Designing a minibinder against a bacterial YcfA-like protein

The target is a YcfA-like protein from bacteria. Its binding site spans a set of strands, where a hydrophobic side chain lies among polar and positively charged ones, and an adjoining helix.

Target sequence: MPPLPSVSGTRIVRALERHGFKIARVAGSHNIMRHPDGRGTTVPVHGNRDVAKGTLRGILSDVGMTIDQLAP

Starting binder sequence: HLTPEERRRRKEQAQESAGLIRQKARDFQDALREFRRDPTPSNEQSARDRFNDFRDFFRAVAPSLARFGVGARELRRLVNTARRQLQEAIRQQ

Computed backbone of the complex, before any changes:
């Protein structure tokens, strides 16, 4: 499996919005994201900084997506 | 200064956050169980990732939980217990 790319929380939020997620609420540095089908995740946003790779893996697992679907 | 309506709304949001923390705690326990069953580097990384996600979200919302009386101490204990469990599992690999 190829290594995960470096990507900011802002770009993850925008990608999730393209896939039907909405920001339901902001809690501190985290965007709480929900999809009408019941999926959800939380995405930390710290300016333009990239999220930790483990955070990205967790988000992909939460939403049942591959990196190619989120960041083609 | 919060109106009664605003205070009620903020408490409901804190309660939702507490539920999300408990879901993240369960996700961690699942990853930890898999690491204990099959201690590969990949499963160790998954357990570490889930713990960090759980701890980091708790830290982000802890002030709100405390302010609105929504179980901050109980949830901090869950994070501390999870940390010890992860450390023990890594030592025993």
């Amino acid at each position: 499996m190829p290594p995960l790319p470096s990507v900011s929380g802002t770009r993850i939020v925008r990608a999730l919005e393209r896939h039907g997620f909405k920001i339901a609420r902001v809690a501190g540095s985290h965007n709480i994201m929900r999809h009408p089908d019941g999926r959800g995740t939380t995405v930390p946003v710290h300016g333009n900084r990239d999220v930790a790779k483990g955070t990205l893996r967790g988000i992909l697992s939460d939403v049942g997506m591959t990196i190619d679907q989120l960041a083609p | 200064h919060l109106t009664p309506e605003e205070r009620r709304r903020r408490k409901e949001q804190a309660q939702e956050s507490a539920g999300l923390i408990r879901q993240k705690a369960r996700d961690f326990q699942d990853a930890l169980r898999e690491f204990r069953r099959d201690p590969t580097p990949s499963n160790e990384q998954s357990a570490r990732d889930r713990f960090n996600d759980f701890r980091d979200f708790f830290r982000a919302v802890a002030p709100s939980l405390a302010r609105f009386g929504v179980g901050a101490r109980e949830l901090r204990r869950l994070v501390n217990t999870a940390r010890r469990q992860l450390q023990e599992a890594i030592r025993q690999q």

The 93-residue minibinder faces the site with its first two helices. All structures and binding changes here come from computation, with nothing measured. Each candidate adds its edits to the working design, the best one so far, and is compared with it.

The first candidate makes L20I and V61F. In the binder, L20 on helix 1 rests against target I32, and V61 on helix 2 grazes target A27. Do these edits compromise binding?

Result: Yes, predicted binding is far worse, and no reliable complex emerges. Branching close to the backbone at 20 or extra bulk at 61 may spoil the fit.

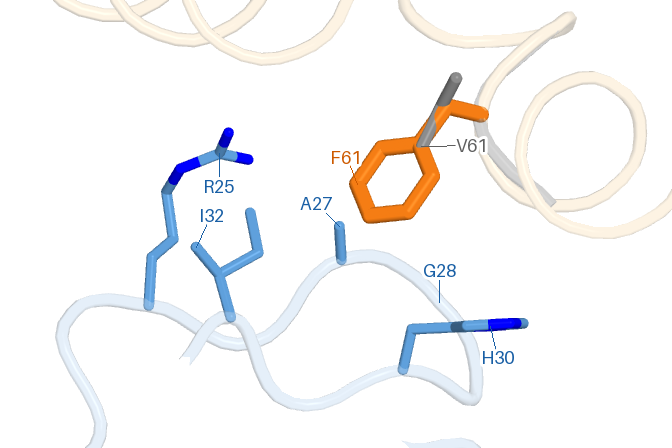
V61F is overlaid on the earlier pose, with the old side chain gray, the new one orange, and target R25, A27, G28, H30 and I32 blue. These views use one predicted model apiece and draw its polar contacts as dashes; some don't hold up in repeat predictions, and the text doesn't count them.

Next come Q13M and R50M. Binder Q13, on helix 1, lies against target R25 and makes a backbone hydrogen bond with it. Binder R50, on helix 2, hydrogen-bonds to target S61 and forms a salt bridge with D62. With both methionines, would the complex be more or less stable?

Result: Far less stable, by prediction, with no dependable placement for the binder. Losing polar side chains may matter, though either edit could be responsible.

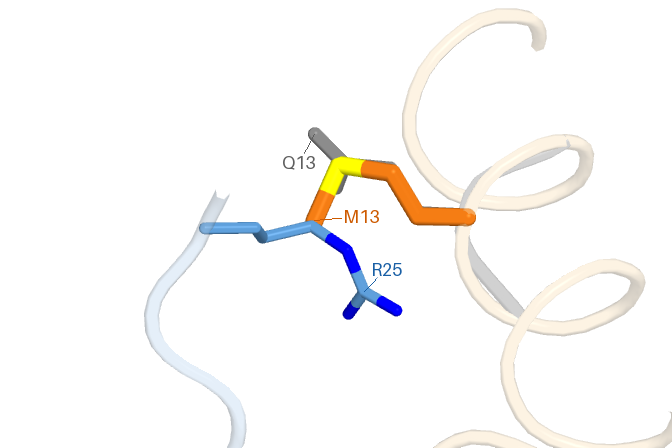
Q13M is overlaid on the earlier pose beside target R25.

Q13A and R50K change the same binder residues, which meet target R25 and target S61 and D62, respectively. What does this pair do to binding?

Result: It greatly weakens predicted binding and leaves the arrangement uncertain. Keeping a positive charge at 50 is evidently not enough when Q13 is also shortened.

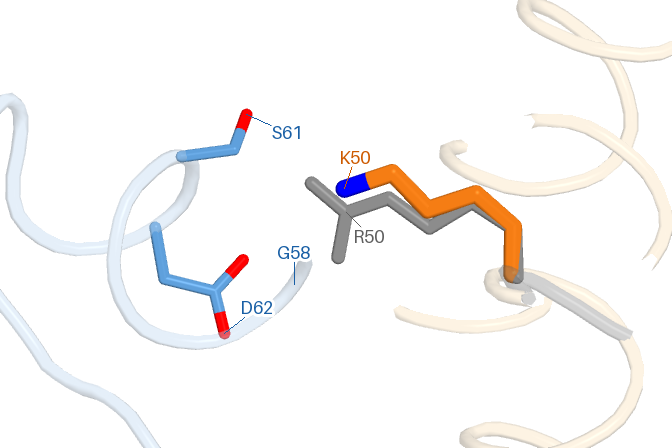
R50K is overlaid on the earlier pose near target G58, S61 and D62.

E16P replaces a helix 1 residue that forms a salt bridge with target R25, and D56P a helix 2 residue that brushes target H30. Do the prolines compromise binding?

Result: Yes, severely in the model, which finds no convincing complex. Proline lacks the backbone hydrogen that helical bonding uses, so it may distort either helix, and it cannot keep the salt bridge.

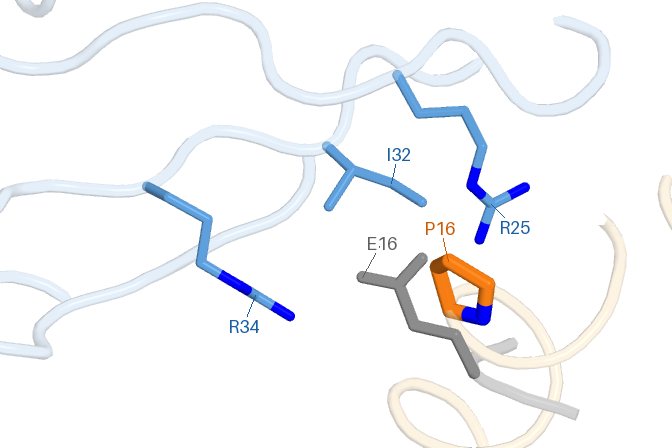
E16P is overlaid on the earlier pose near target R25, I32 and R34.

D49R and F57V both fall on helix 2, where binder D49 touches target G54 and binder F57 nestles among target H30, I32 and T42. Would they make the complex more or less stable?

Result: Much less stable, as computed, with no trustworthy contacts to inspect. Valine probably cannot fill the ring's space, and the charge reversal at 49 may add to the cost.

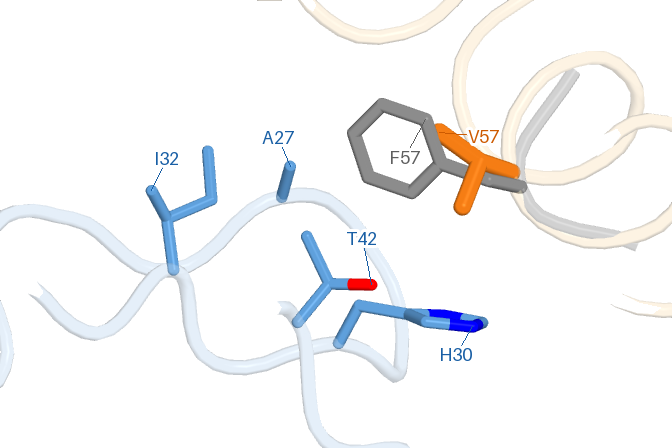
F57V is overlaid on the earlier pose near target A27, H30, I32 and T42.

On helix 1, L20F enlarges the leucine touching target I32, while R36I replaces an arginine with no lasting target contact. What do they do to binding?

Result: They strengthen predicted binding, and both enter the working design. Binder F20 keeps target I32 and also reaches R34, G40, T41 and T42. A broad ring covering more of the strands is the likely reason, although R36I is not tested separately.

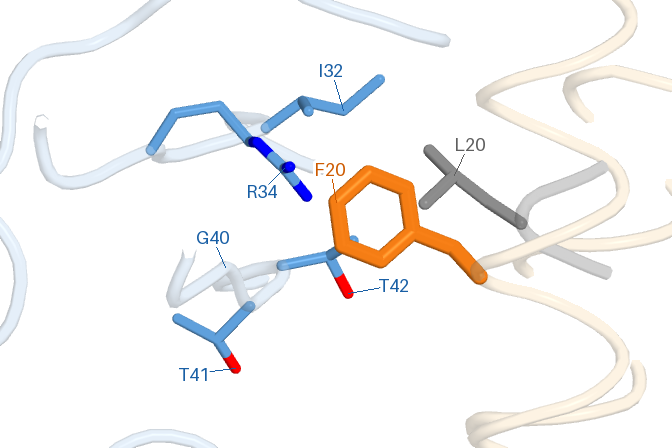
L20F is shown with target I32, R34, G40, T41 and T42.

F57D puts an acid in place of the ring against target H30, I32 and T42. With it, A60V enlarges a helix 2 residue that skims target A27 and G28. Does this compromise binding?

Result: Yes, predicted binding falls sharply, and the binder has no clear position. Burying a charge beside target I32 is probably costly, and valine may crowd the neighboring loop.

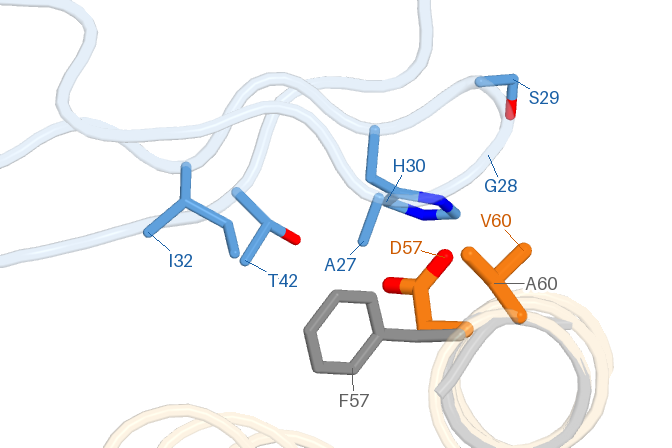
F57D and A60V are overlaid on the earlier pose near target A27, G28, H30, I32 and T42.

Q23E alters a helix 1 glutamine that hydrogen-bonds to target D62, and S46R a helix 2 serine in slight contact with target G54 and R57. Would the complex gain or lose stability?

Result: It is predicted to lose a great deal. The binder docks differently, with its E23 forming a salt bridge to target R25 and its R46 finding no consistent partner. Repulsion from target D62 and R57, respectively, may disfavor the earlier arrangement.

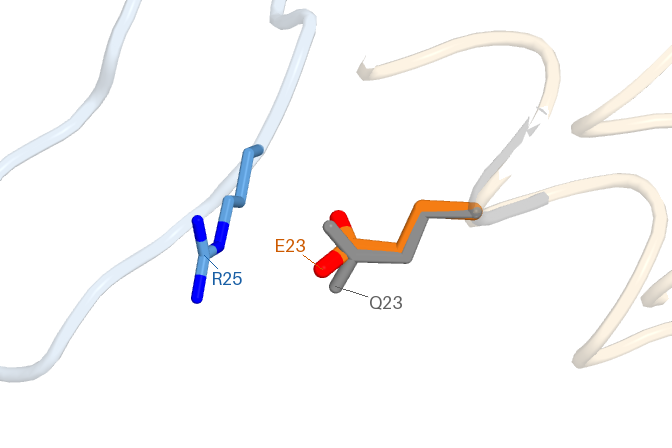
Q23E is shown with target R25, the old binder overlaid on the new pose.

R50L and D53A change helix 2. In the working design, binder R50 now lies against target G54, while binder D53 hydrogen-bonds to target H30 and touches T55. What happens to binding?

Result: Modelled binding is far weaker, without a well-defined complex. Alanine cannot make the side-chain bond to target H30, which plausibly contributes.

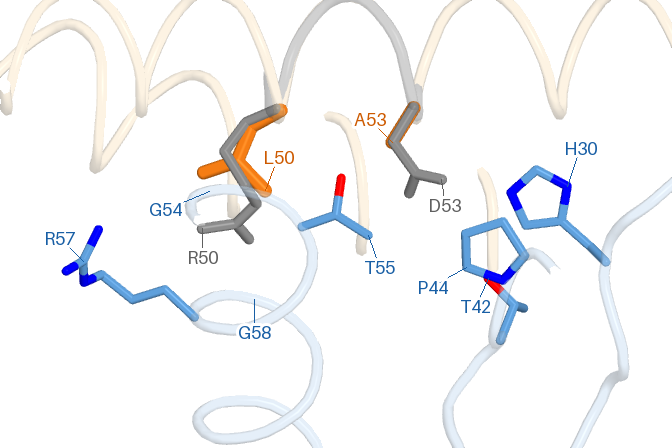
R50L and D53A are overlaid on the earlier pose near target H30, G54 and T55.

D49P replaces a residue that touches target A52 and G54 and hydrogen-bonds to the G54 backbone. F57L replaces the ring against target H30, I32 and T42. Do they compromise binding?

Result: Yes, the predicted loss is large, and the binder shifts. Its P49 still touches target A52 and G54 but lacks the hydrogen bond, and its L57 reaches only target H30. Either loss could loosen helix 2's hold.

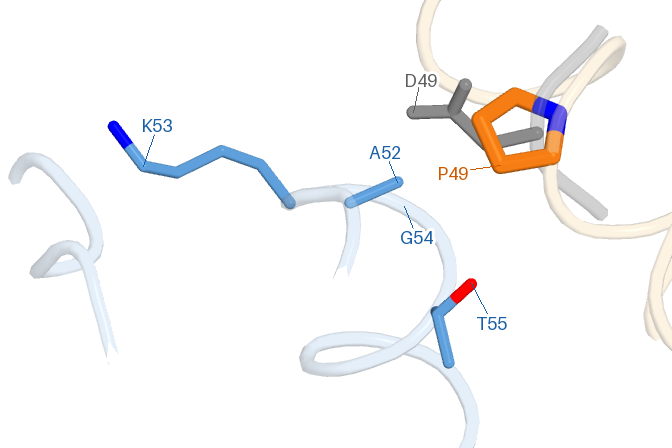
D49P is shown with target A52, K53, G54 and T55.

F20Y adds a hydroxyl to the ring covering target I32, R34 and G40 through T42, while D56G removes a side chain that only just reaches target H30. Would the complex be more or less stable?

Result: Far less stable in the prediction, which cannot place the binder reliably. The hydroxyl may lack room or a partner, or flexible glycine may weaken helix 2.

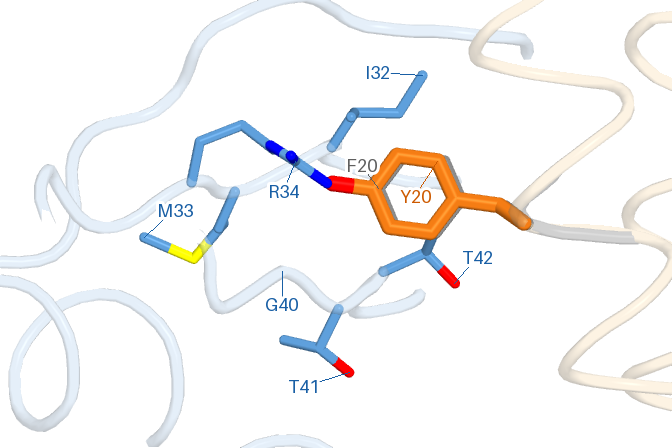
F20Y is overlaid on the earlier pose near target I32, R34, G40, T41 and T42.

Another candidate pairs R50L, at the contact with target G54, with F57S, at the contact with target H30, I32 and T42. What does it do to binding?

Result: It weakens computed binding drastically, leaving no credible binding mode. Small, polar serine probably leaves the ring's patch uncovered, in keeping with the other replacements of binder F57.

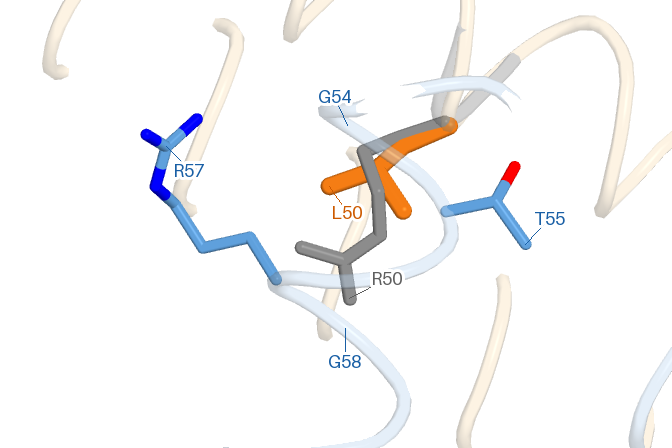
R50L is overlaid on the earlier pose near target G54, T55, R57 and G58.

Q13D puts an acid where glutamine meets target R25, and F20H swaps the ring spread across target I32 and its neighbors. Does this pair compromise binding?

Result: Yes, by a wide predicted margin, and the geometry is uncertain. Smaller and more polar, histidine may cover the strands poorly, though Q13D could share the blame.

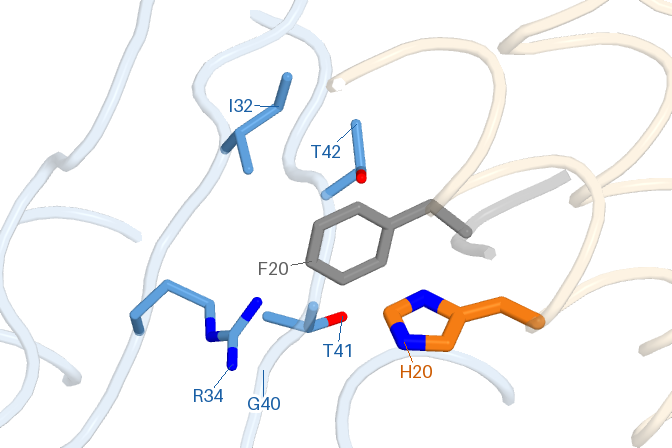
F20H is shown with target I32, R34, G40, T41 and T42.

Q23F replaces the glutamine hydrogen-bonded to target D62, and F54L trims a helix 2 residue with no regular target contact. Would they make the complex more or less stable?

Result: More stable, by prediction, so both join the working design. Binder F23 rests against target D62 without the hydrogen bond, and binder L54 still has no consistent partner. These contacts do not readily explain the gain, which might involve packing within the binder.

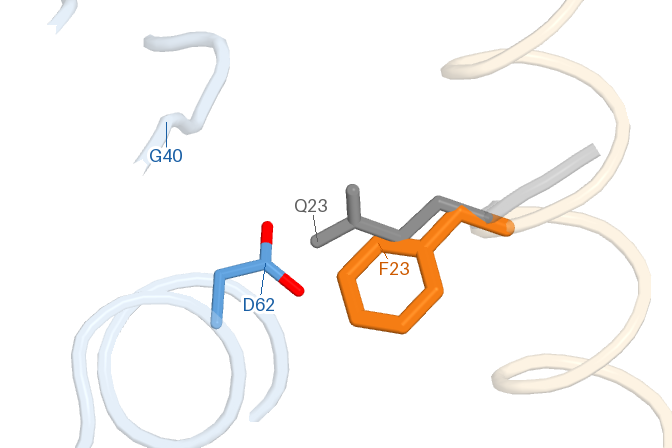
Q23F is shown with target G40 and D62.

Q13E and S17D add acids to helix 1 beside target R25, which has a backbone hydrogen bond with binder Q13 and a hydrogen bond with binder S17. What do they do to binding?

Result: They weaken predicted binding and are dropped. Binder E13 keeps the old contacts and D17 gains a salt bridge to target R25, but binder F20 loses touch with target R34. Clustering acids around binder E16, or losing that packing, may outweigh the new bridge.

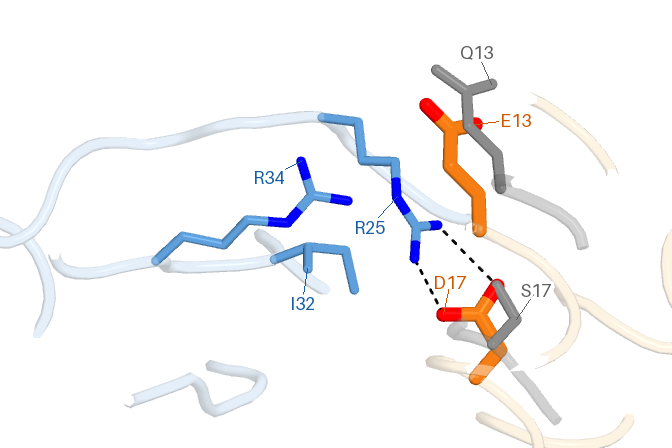
Q13E and S17D are shown with target R25, I32 and R34.

F23Q restores glutamine where the ring touches target D62, and R50P replaces an arginine now hydrogen-bonded to the backbone of target G54. Do they compromise binding?

Result: No, predicted binding improves, and both are kept. Binder Q23 hydrogen-bonds to target D62 and the G40 backbone, and binder P50 sits against target G54. Binder D27 gains contact with target G58 and binder D49 a backbone hydrogen bond with target T55, while binder A60 leaves target A27. A closer fit along the target helix may explain the gain, but neither edit can be credited alone.

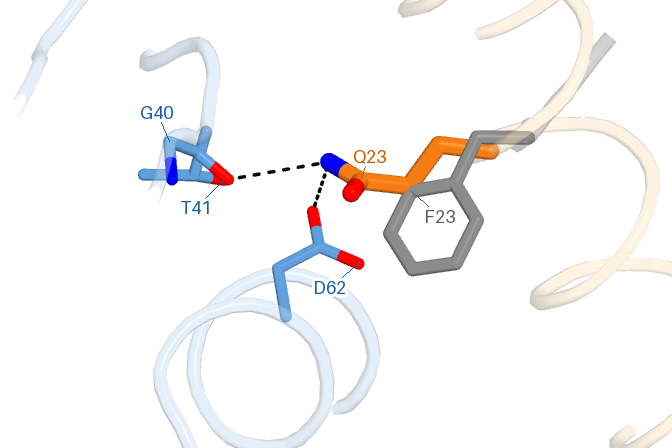
F23Q is shown with target G40, T41 and D62.

That candidate is the best overall. It differs from the start by L20F, R36I, R50P and F54L, and is predicted to bind far better, with a confidently modelled interface.

Final binder sequence: HLTPEERRRRKEQAQESAGFIRQKARDFQDALREFIRDPTPSNEQSARDPFNDLRDFFRAVAPSLARFGVGARELRRLVNTARRQLQEAIRQQ

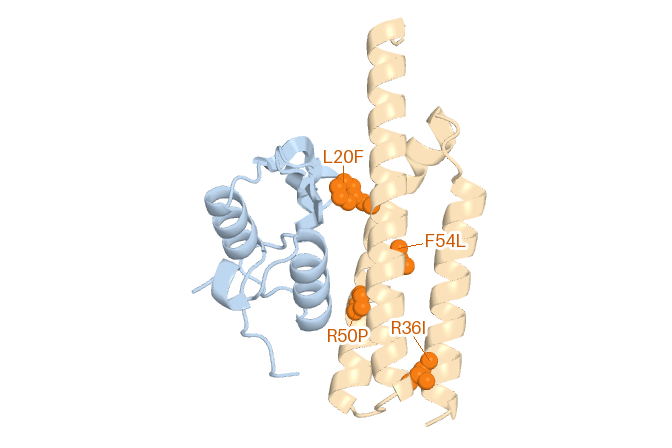
The final complex shows the target in pale blue, the binder in pale orange, and side chains that differ from the start as orange spheres.

Because the edits come in pairs, preferences at single positions are inferences. The predictions favor phenylalanine at binder positions 20 and 57, covering the strands around target I32 and T42. Polar binder residues surround these rings: Q13, E16 and S17 engage target R25, E16 also pairs with target R34, K24 bonds to target T42, and D53 to target H30. Along the target helix, the favored design has binder D49 bonding to backbone, a compact P50 against target G54, and Q23 reaching target D62, although phenylalanine at 23 also appears in an improved candidate.

The predictions argue against smaller or more polar side chains at binder positions 20 and 57, extra acids at 13, 17 and 23, and removing the hydrogen-bonding aspartates at 49 and 53. They accommodate proline at 50, but disfavor the candidates that place it at 16, 49 or 56.